# An antibody Fv against a Lachnospiraceae thioesterase

We begin with an antibody Fv whose light chain lies across the strands of a thioesterase from a Lachnospiraceae bacterium, while its heavy chain reaches the neighbouring loops. All structures and effects on binding here are computed, not measured, and may be mistaken.

The target: MRKFWQRKKYSMEEGIKGRAESIVTPDKTAISMKSGNLPVYATPAVVALMEQASYESVAPYLEDGEATVGVSMEVKHIAATHENRKVWAESTLTAVDGRRLLFEVIAYDEDKCIAKGSHERVVINIEKFMGK

The starting design: VH: EVQLQESGPSLVKPSQTLSLTCSVTGDSVTRHYWSWIRKFPGNKLEYMGYIDDSGNTNYHPSLKSRISITRDTSKNQYYLQLNSVTTEDTATYYCARQGGTYWGQGTSVTVSS VL: DIVLTQSPATLSVTPGDSVSLSCRASQSIINAIHWYQQKSHESPRLLIKYADTLVSGIPSRFSGSGSGTDFTLSINSVETEDFGMYFCQQTYDFPFTFGGGTKLEIK

Folding the sequences together gives this model.
């Protein structure tokens, strides 16, 4: 049995950072997403952006056939953002415990911090998770 | 080309009200958040508060009983009013757009009898 | 209020030296920190935003690093125009407090 050609995958470690950017288009407002009555950036849309930053940041470190799934999101959405303004979310991987990944997450618009929190994801085997 | 300029008195007597104006050009006071920040003798900076793009305000808790930030959108100006001043309010006062990029030149205010 | 502790209070250097200025937060602020330079009789000048993003027009000898509670402003090969005060500011929670500053002065 020969192991000389086996390659190690990049290790996942604390400190991995992610970023995702967006613009507050009409489809991402609270009124459009049915999370409120105002044409401001919806809280669910902020959460989705934070998830995007998080899951994309660790994707290069996964094995073939793996993905991550979101388990929890704790977020305070502390300021409103009007339509046509730029927004972005940033994540930092703060703990790795087996397959469990914990992130700190924050979101900004051009003027201020608009949301902050923590996010947990779990590494899964896609085939097993989907019930193959 | 965004510019901010503070104006107002350089000397105020204790117990009086300090009133300052920030004149904004190149941007609208109805866009972004607009702040007042002061620098004490000894180089300590204090974030006093802001007025947001909708005209709502937030004030430093230690100042909340005596500070007011308002705006006049037709003049593209926003204002600081600080009531019941003492000598400890002597500072250089800055207006600034939130985000840190644009500051006024600062205006020195002395509170003295 | 989130307290930012800057150290050292004063840093004396010769032009050409490389230096690091520290800012420590009393709680995690993730990356919600800005760095400013202020020279005598001038307004603060934004150098670094969000811990590590160099502001357009600021020389590349300036850089920022850190996350959570510990942040650093680095100046590679200090130039004579770099002397003055340096402040950090957190933008995580209101009030958006400043550090006490570091004075960078010529030896």
């Amino acid at each position: 049995m020969r192991k000389f050609w086996q390659r190690k995958k990049y290790s996942m470690e604390e400190g991995i950072k992610g970023r995702a950017e967006s613009i507050v288009t009409p489809d991402k407002t609270a009124i459009s997403m049915k999370s409120g009555n105002l044409p401001v950036y919806a809280t669910p849309a902020v959460v989705a952006l934070m998830e995007q930053a998080s899951y994309e940041s660790v994707a290069p470190y996964l094995e073939d056939g793996e993905a991550t799934v979101g388990v929890s999101m704790e977020v305070k959405h502390i300021a409103a953002t009007h339509e046509n303004r730029k927004v972005w979310a940033e994540s930092t991987l703060t703990a790795v415990d087996g397959r469990r990944l914990l992130f700190e997450v924050i979101a900004y618009d051009e003027d201020k911090c608009i949301a902050k929190g923590s996010h947990e994801r779990v590494v899964i085997n896609i085939e097993k998770f989907m019930g193959k | 080309e965004v510019q901010l300029q503070e104006s107002g008195p350089s000397l105020v007597k204790p117990s009086q009200t300090l009133s300052l104006t920030c004149s904004v050009t190149g941007d609208s006071v109805t866009r972004h958040y607009w702040s007042w920040i002061r620098k004490f003798p000894g180089n300590k900076l204090e974030y006093m508060g802001y007025i947001d793009d909708s005209g709502n305000t937030n004030y430093h808790p230690s100042l909340k009983s005596r500070i007011s930030i308002t705006r006049d959108t037709s003049k593209n100006q926003y204002y600081l009013q600080l009531n019941s001043v003492t000598t400890e309010d002597t500072a250089t006062y800055y207006c600034a757009r939130q985000g840190g990029t644009y500051w006024g030149q600062g205006t020195s205010v002395t509170v003295s009898s | 209020d989130i307290v930012l502790t800057q150290s050292p209070a004063t840093l004396s250097v010769t032009p050409g030296d490389s230096v690091s200025l520290s800012c420590r937060a009393s709680q995690s602020i993730i990356n919600a920190i800005h760095w400013y330079q202020q020279k005598s009789h001038e307004s603060p000048r934004l150098l670094i935003k969000y811990a590590d993003t160099l502001v357009s027009g600021i020389p590349s000898r300036f850089s920022g690093s850190g996350s959570g509670t510990d942040f650093t402003l680095s100046i590679n090969s200090v130039e004579t125009e770099d002397f003055g005060m340096y402040f950090c500011q957190q933008t995580y929670d209101f009030p958006f407090t400043f550090g006490g500053g570091t004075k960078l002065e010529i030896k």

Numbering runs sequentially along each chain. Light Ile30, Ala32, Tyr50 and Tyr92 cover a patch formed by target Trp88, Ile106 and Tyr108. Around it, light Ser28 and Asn31 make hydrogen bonds, and light Asp93 pairs with target Lys116. Heavy His32 and Tyr33 meet target Asp111 and Lys112. Heavy Asp53 forms a salt bridge with target Arg85, which also has the like-charged heavy Arg31 nearby.

We compare each variant with the incumbent, the best design so far.

## Light CDR-L3 and CDR-L2

We first try light p.Phe94His, which comes out far behind in the prediction. Phe94 has no steady contact with the target, yet with histidine the complex cannot be placed reliably. The contacts don't explain this; perhaps the hydrophobic ring supports the loop or the pairing of the two chains.

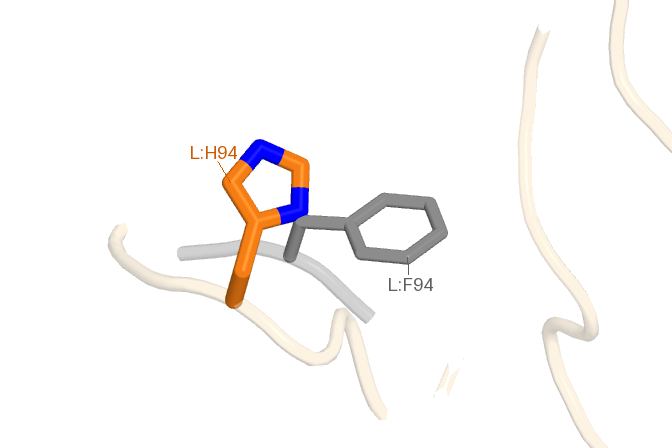
Light p.Phe94His, with no target residue near enough to draw; close-ups show the old side chain in gray, the new in orange and target residues in blue. The close-ups each come from a single predicted structure, whose polar contacts are dashed; the text counts only contacts that most of the models share.

Light p.Tyr50Phe is also expected to hurt badly. Tyr50 rests against target Trp88 and Tyr108, and phenylalanine gives no dependable pose. Since only the hydroxyl is removed, we can infer that a ring alone is insufficient.

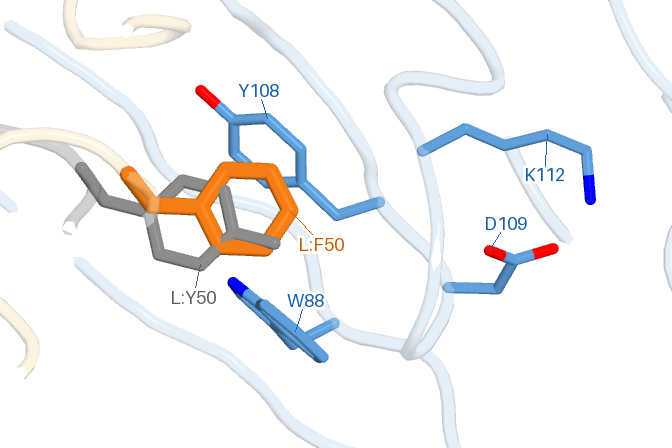
Light p.Tyr50Phe beside target Trp88, Tyr108, Asp109 and Lys112.

## Light CDR-L1 and heavy CDR-H1

With light p.Asn31Thr, the prediction is about level. Threonine keeps asparagine's hydrogen bonds to target Glu90 and Tyr108, and adds a backbone hydrogen bond to the latter. Either small polar side chain seems to serve, and the starting design remains the incumbent.

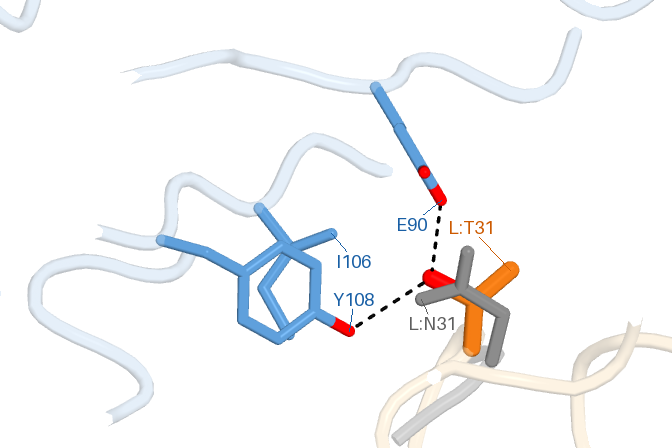
Light p.Asn31Thr with target Glu90, Ile106 and Tyr108.

Heavy p.His32Asn falls far behind in the prediction. Histidine both hydrogen-bonds to target Asp111 and lies against it, whereas asparagine leaves the binding mode uncertain. An amide can donate hydrogen bonds too, so the ring's reach or shape may be what matters.

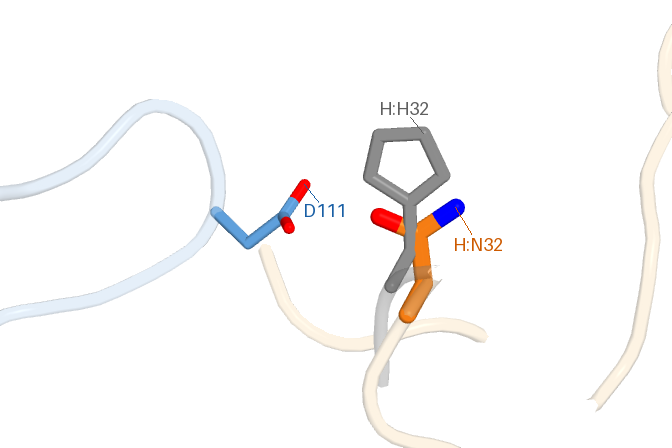
Heavy p.His32Asn near target Asp111.

## Light CDR-L2 and the aromatic patch

Back at light position 50, p.Tyr50Leu is expected to hurt severely. The tyrosine's contact with target Trp88 and Tyr108 gives way to an unresolved pose. Leucine is hydrophobic, but offers neither a flat face nor a polar tip.

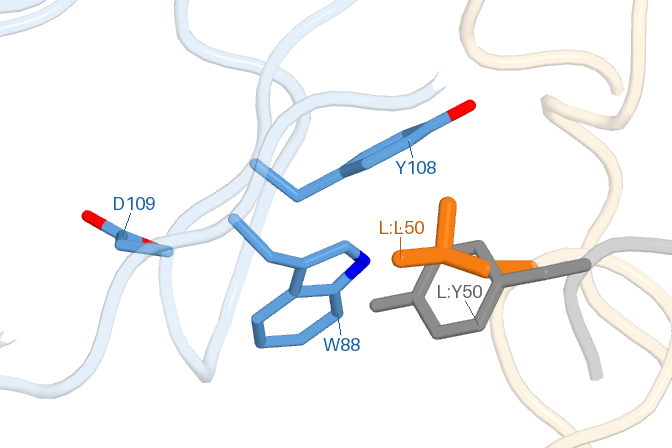
Light p.Tyr50Leu facing target Trp88, Tyr108 and Asp109.

What about light p.Tyr50Met? It too comes out far behind in the prediction, with no trustworthy placement against those target rings. All three substitutes lack the hydroxyl, which suggests that hydrophobic bulk cannot stand in for a complete tyrosine.

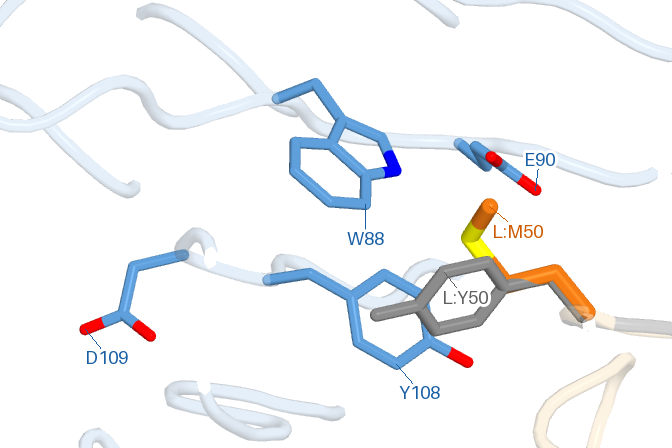
Light p.Tyr50Met, laid onto the earlier design's pose, with target Trp88, Glu90, Tyr108 and Asp109.

## Light CDR-L1 across the strands

Light p.Ile30Met comes out ahead in the prediction. Isoleucine touches target Glu104 and Ile106; methionine keeps those and also reaches target Ser91 and Val105. Its longer, unbranched side chain probably settles more fully along the strands. This variant becomes the incumbent.

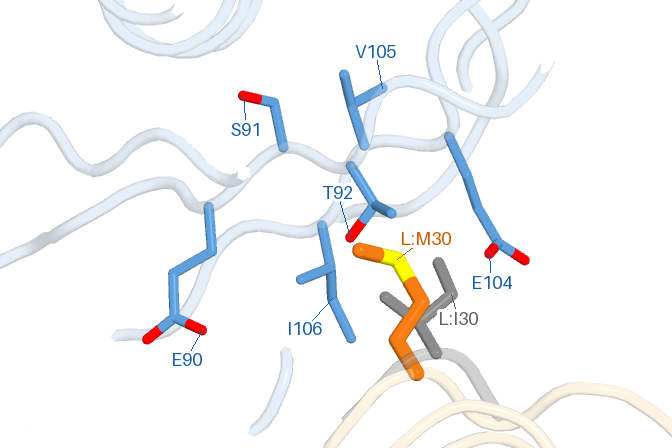
Light p.Ile30Met among target Ser91, Glu104, Val105 and Ile106.

On that background we repeat light p.Asn31Thr, and this time it is expected to help. The hydrogen bonds to target Glu90 and Tyr108 persist, and the differences appear elsewhere. Light Tyr50 gains hydrogen bonds to the backbone of target Asp109 and Lys112, and heavy Tyr33 meets target Ala79, although heavy His32 no longer nestles against target Asp111.

Threonine beside Met30 may seat the whole Fv a little differently, so a neutral change can deserve another look once its neighbour changes. We carry both forward.

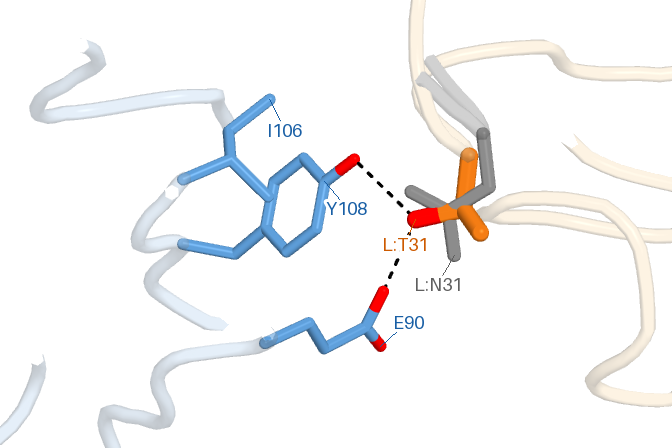
Light p.Asn31Thr on the Met30 background, with target Glu90, Ile106 and Tyr108.

## Heavy CDR-H2

Heavy p.Ser54Asp lands behind the incumbent in the prediction. Neither side chain has a steady target contact. However, heavy Tyr33 loses target Ala79, and a main-chain hydrogen bond between heavy Gly99 and target Asp111 disappears. A new negative charge beside heavy Asp53 might disturb the loop, but the cause is unclear, and we keep serine.

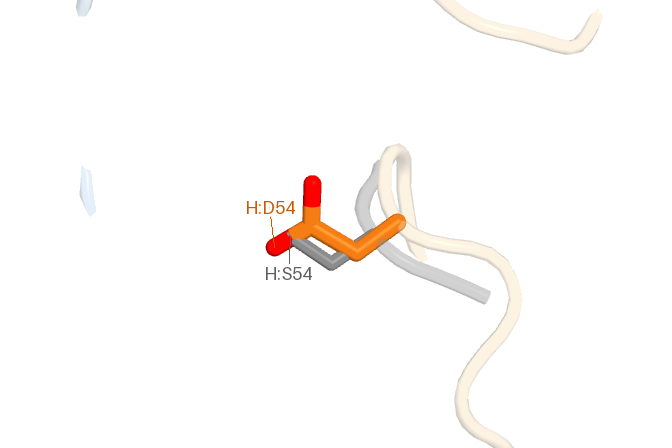
Heavy p.Ser54Asp, with no target residue close enough to show.

## Light CDR-L3 and the target hairpin

Light p.Thr91Phe is expected to help. Threonine only grazes target Cys113, while phenylalanine fits against target Tyr108, Lys112 and Cys113. The ring plausibly fills spare room, where an aromatic neighbour, a lysine's hydrocarbon stem and a cysteine all make suitable company. Meanwhile, light Tyr50 trades its hydrogen bond to the backbone of target Lys112 for one to that of target Glu110. Phe91 joins Met30 and Thr31 in the incumbent.

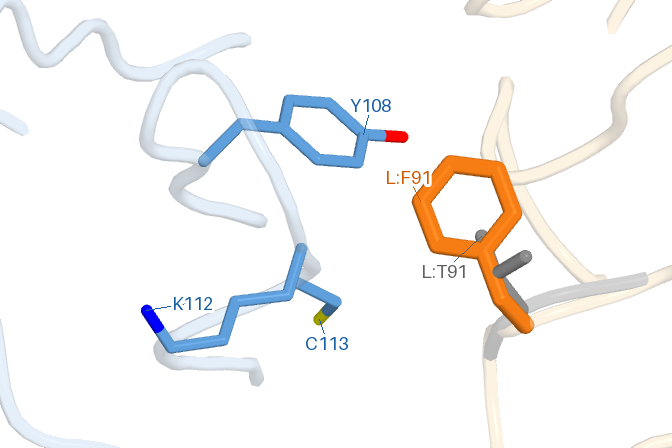
Light p.Thr91Phe with target Tyr108, Lys112 and Cys113.

## Heavy CDR-H2 and the target loop

Heavy p.Asp53Phe leaves the prediction essentially unchanged. In the incumbent, Asp53 hydrogen-bonds to target His82; phenylalanine instead leans on target Ala80 and His82. Heavy Tyr33 gains a hydrogen bond to the backbone of target Ala80, and heavy Arg31 is no longer close to target Arg85. These apparent gains may simply offset the lost polar contact. Aspartate stays.

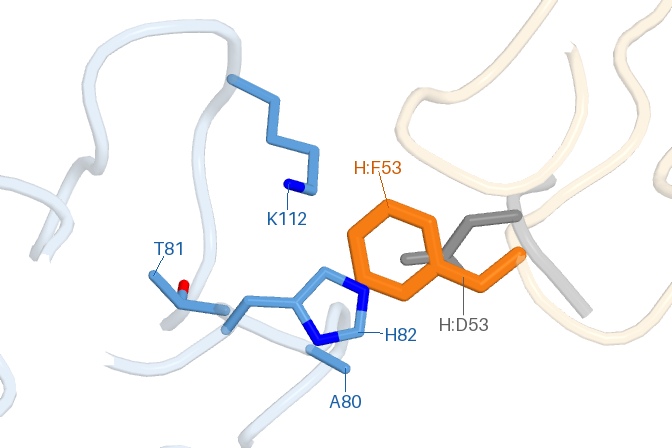
Heavy p.Asp53Phe beside target Ala80, Thr81, His82 and Lys112.

## Light CDR-L1 and CDR-L3 beside the aromatic patch

Light p.Thr31Tyr trails far behind in the prediction. Threonine hydrogen-bonds to target Glu90 and Tyr108, but tyrosine yields no convincing pose. It retains a hydroxyl, though on a bulky ring that probably carries it beyond those partners.

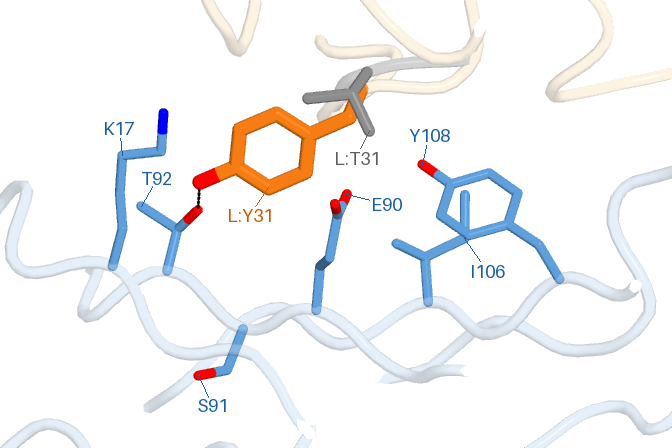
Light p.Thr31Tyr near target Lys17, Glu90, Ile106 and Tyr108.

From light p.Tyr92Ser we expect a large loss. Tyrosine lies over target Ile106 and Lys116, with a backbone hydrogen bond to the lysine. Serine still hydrogen-bonds to that lysine but gives up the packing. Further away, heavy Gly99 loses its bond to target Asp111, and light framework Ser67 loses its bond to target Lys17. The ring thus appears to steady the wider interface.

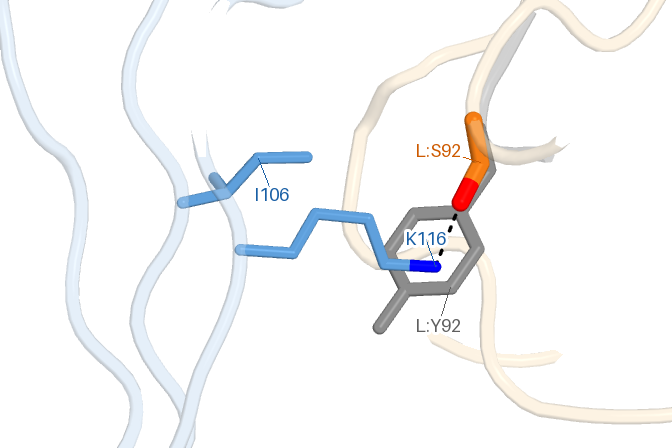
Light p.Tyr92Ser with target Ile106 and Lys116.

Light p.Thr31Ile is expected to hurt greatly, and the Fv again finds no reliable placement. Isoleucine is branched like threonine, but its side chain cannot hydrogen-bond to target Glu90 or Tyr108. Taken with asparagine and tyrosine, this suggests that the position needs to be both small and polar.

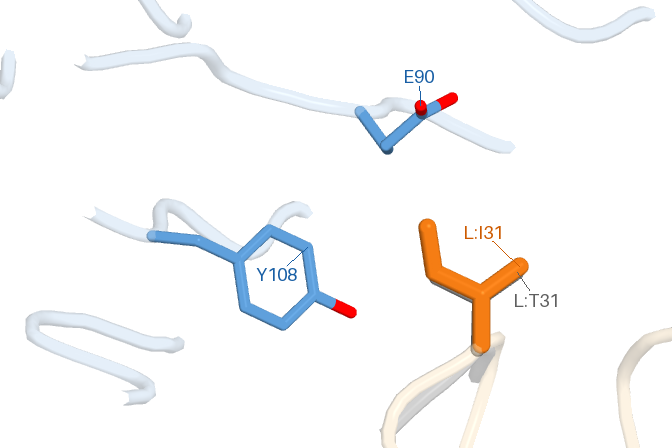
Light p.Thr31Ile facing target Glu90 and Tyr108.

## The whole interface

The best design carries light p.Ile30Met, p.Asn31Thr and p.Thr91Phe, with the heavy chain unchanged. It comes out far ahead of the start in the prediction, and its interface is modelled with confidence.

Its sequence: VH: EVQLQESGPSLVKPSQTLSLTCSVTGDSVTRHYWSWIRKFPGNKLEYMGYIDDSGNTNYHPSLKSRISITRDTSKNQYYLQLNSVTTEDTATYYCARQGGTYWGQGTSVTVSS VL: DIVLTQSPATLSVTPGDSVSLSCRASQSIMTAIHWYQQKSHESPRLLIKYADTLVSGIPSRFSGSGSGTDFTLSINSVETEDFGMYFCQQFYDFPFTFGGGTKLEIK

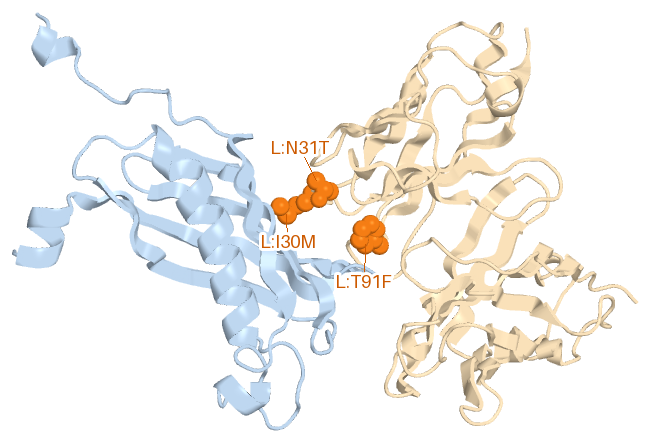
The final complex, with the target in pale blue, the binder in pale orange and side chains that differ from the start as orange spheres.

So what does this target want? The predictions favor close packing around target Ile106 and Tyr108, mostly from the light chain: a flexible methionine at 30, phenylalanine at 91 and tyrosine at 92. Light 50 does best as tyrosine, with its ring against target Trp88 and Tyr108 and its hydroxyl available to the target backbone. Light 31 calls for a small polar partner for target Glu90 and Tyr108, preferably threonine when Met30 is present.

At the edges, the favored design keeps heavy His32 at target Asp111 and light Asp93 at target Lys116, though the latter is never varied. Heavy 53 tolerates either aspartate or phenylalanine.

The predictions argue against bulky or nonpolar residues at light 31, purely hydrophobic replacements at light 50, and shrinking light 92 or heavy 32. They also disfavor histidine at light 94 and aspartate at heavy 54, so even a position with no steady target contact needs care.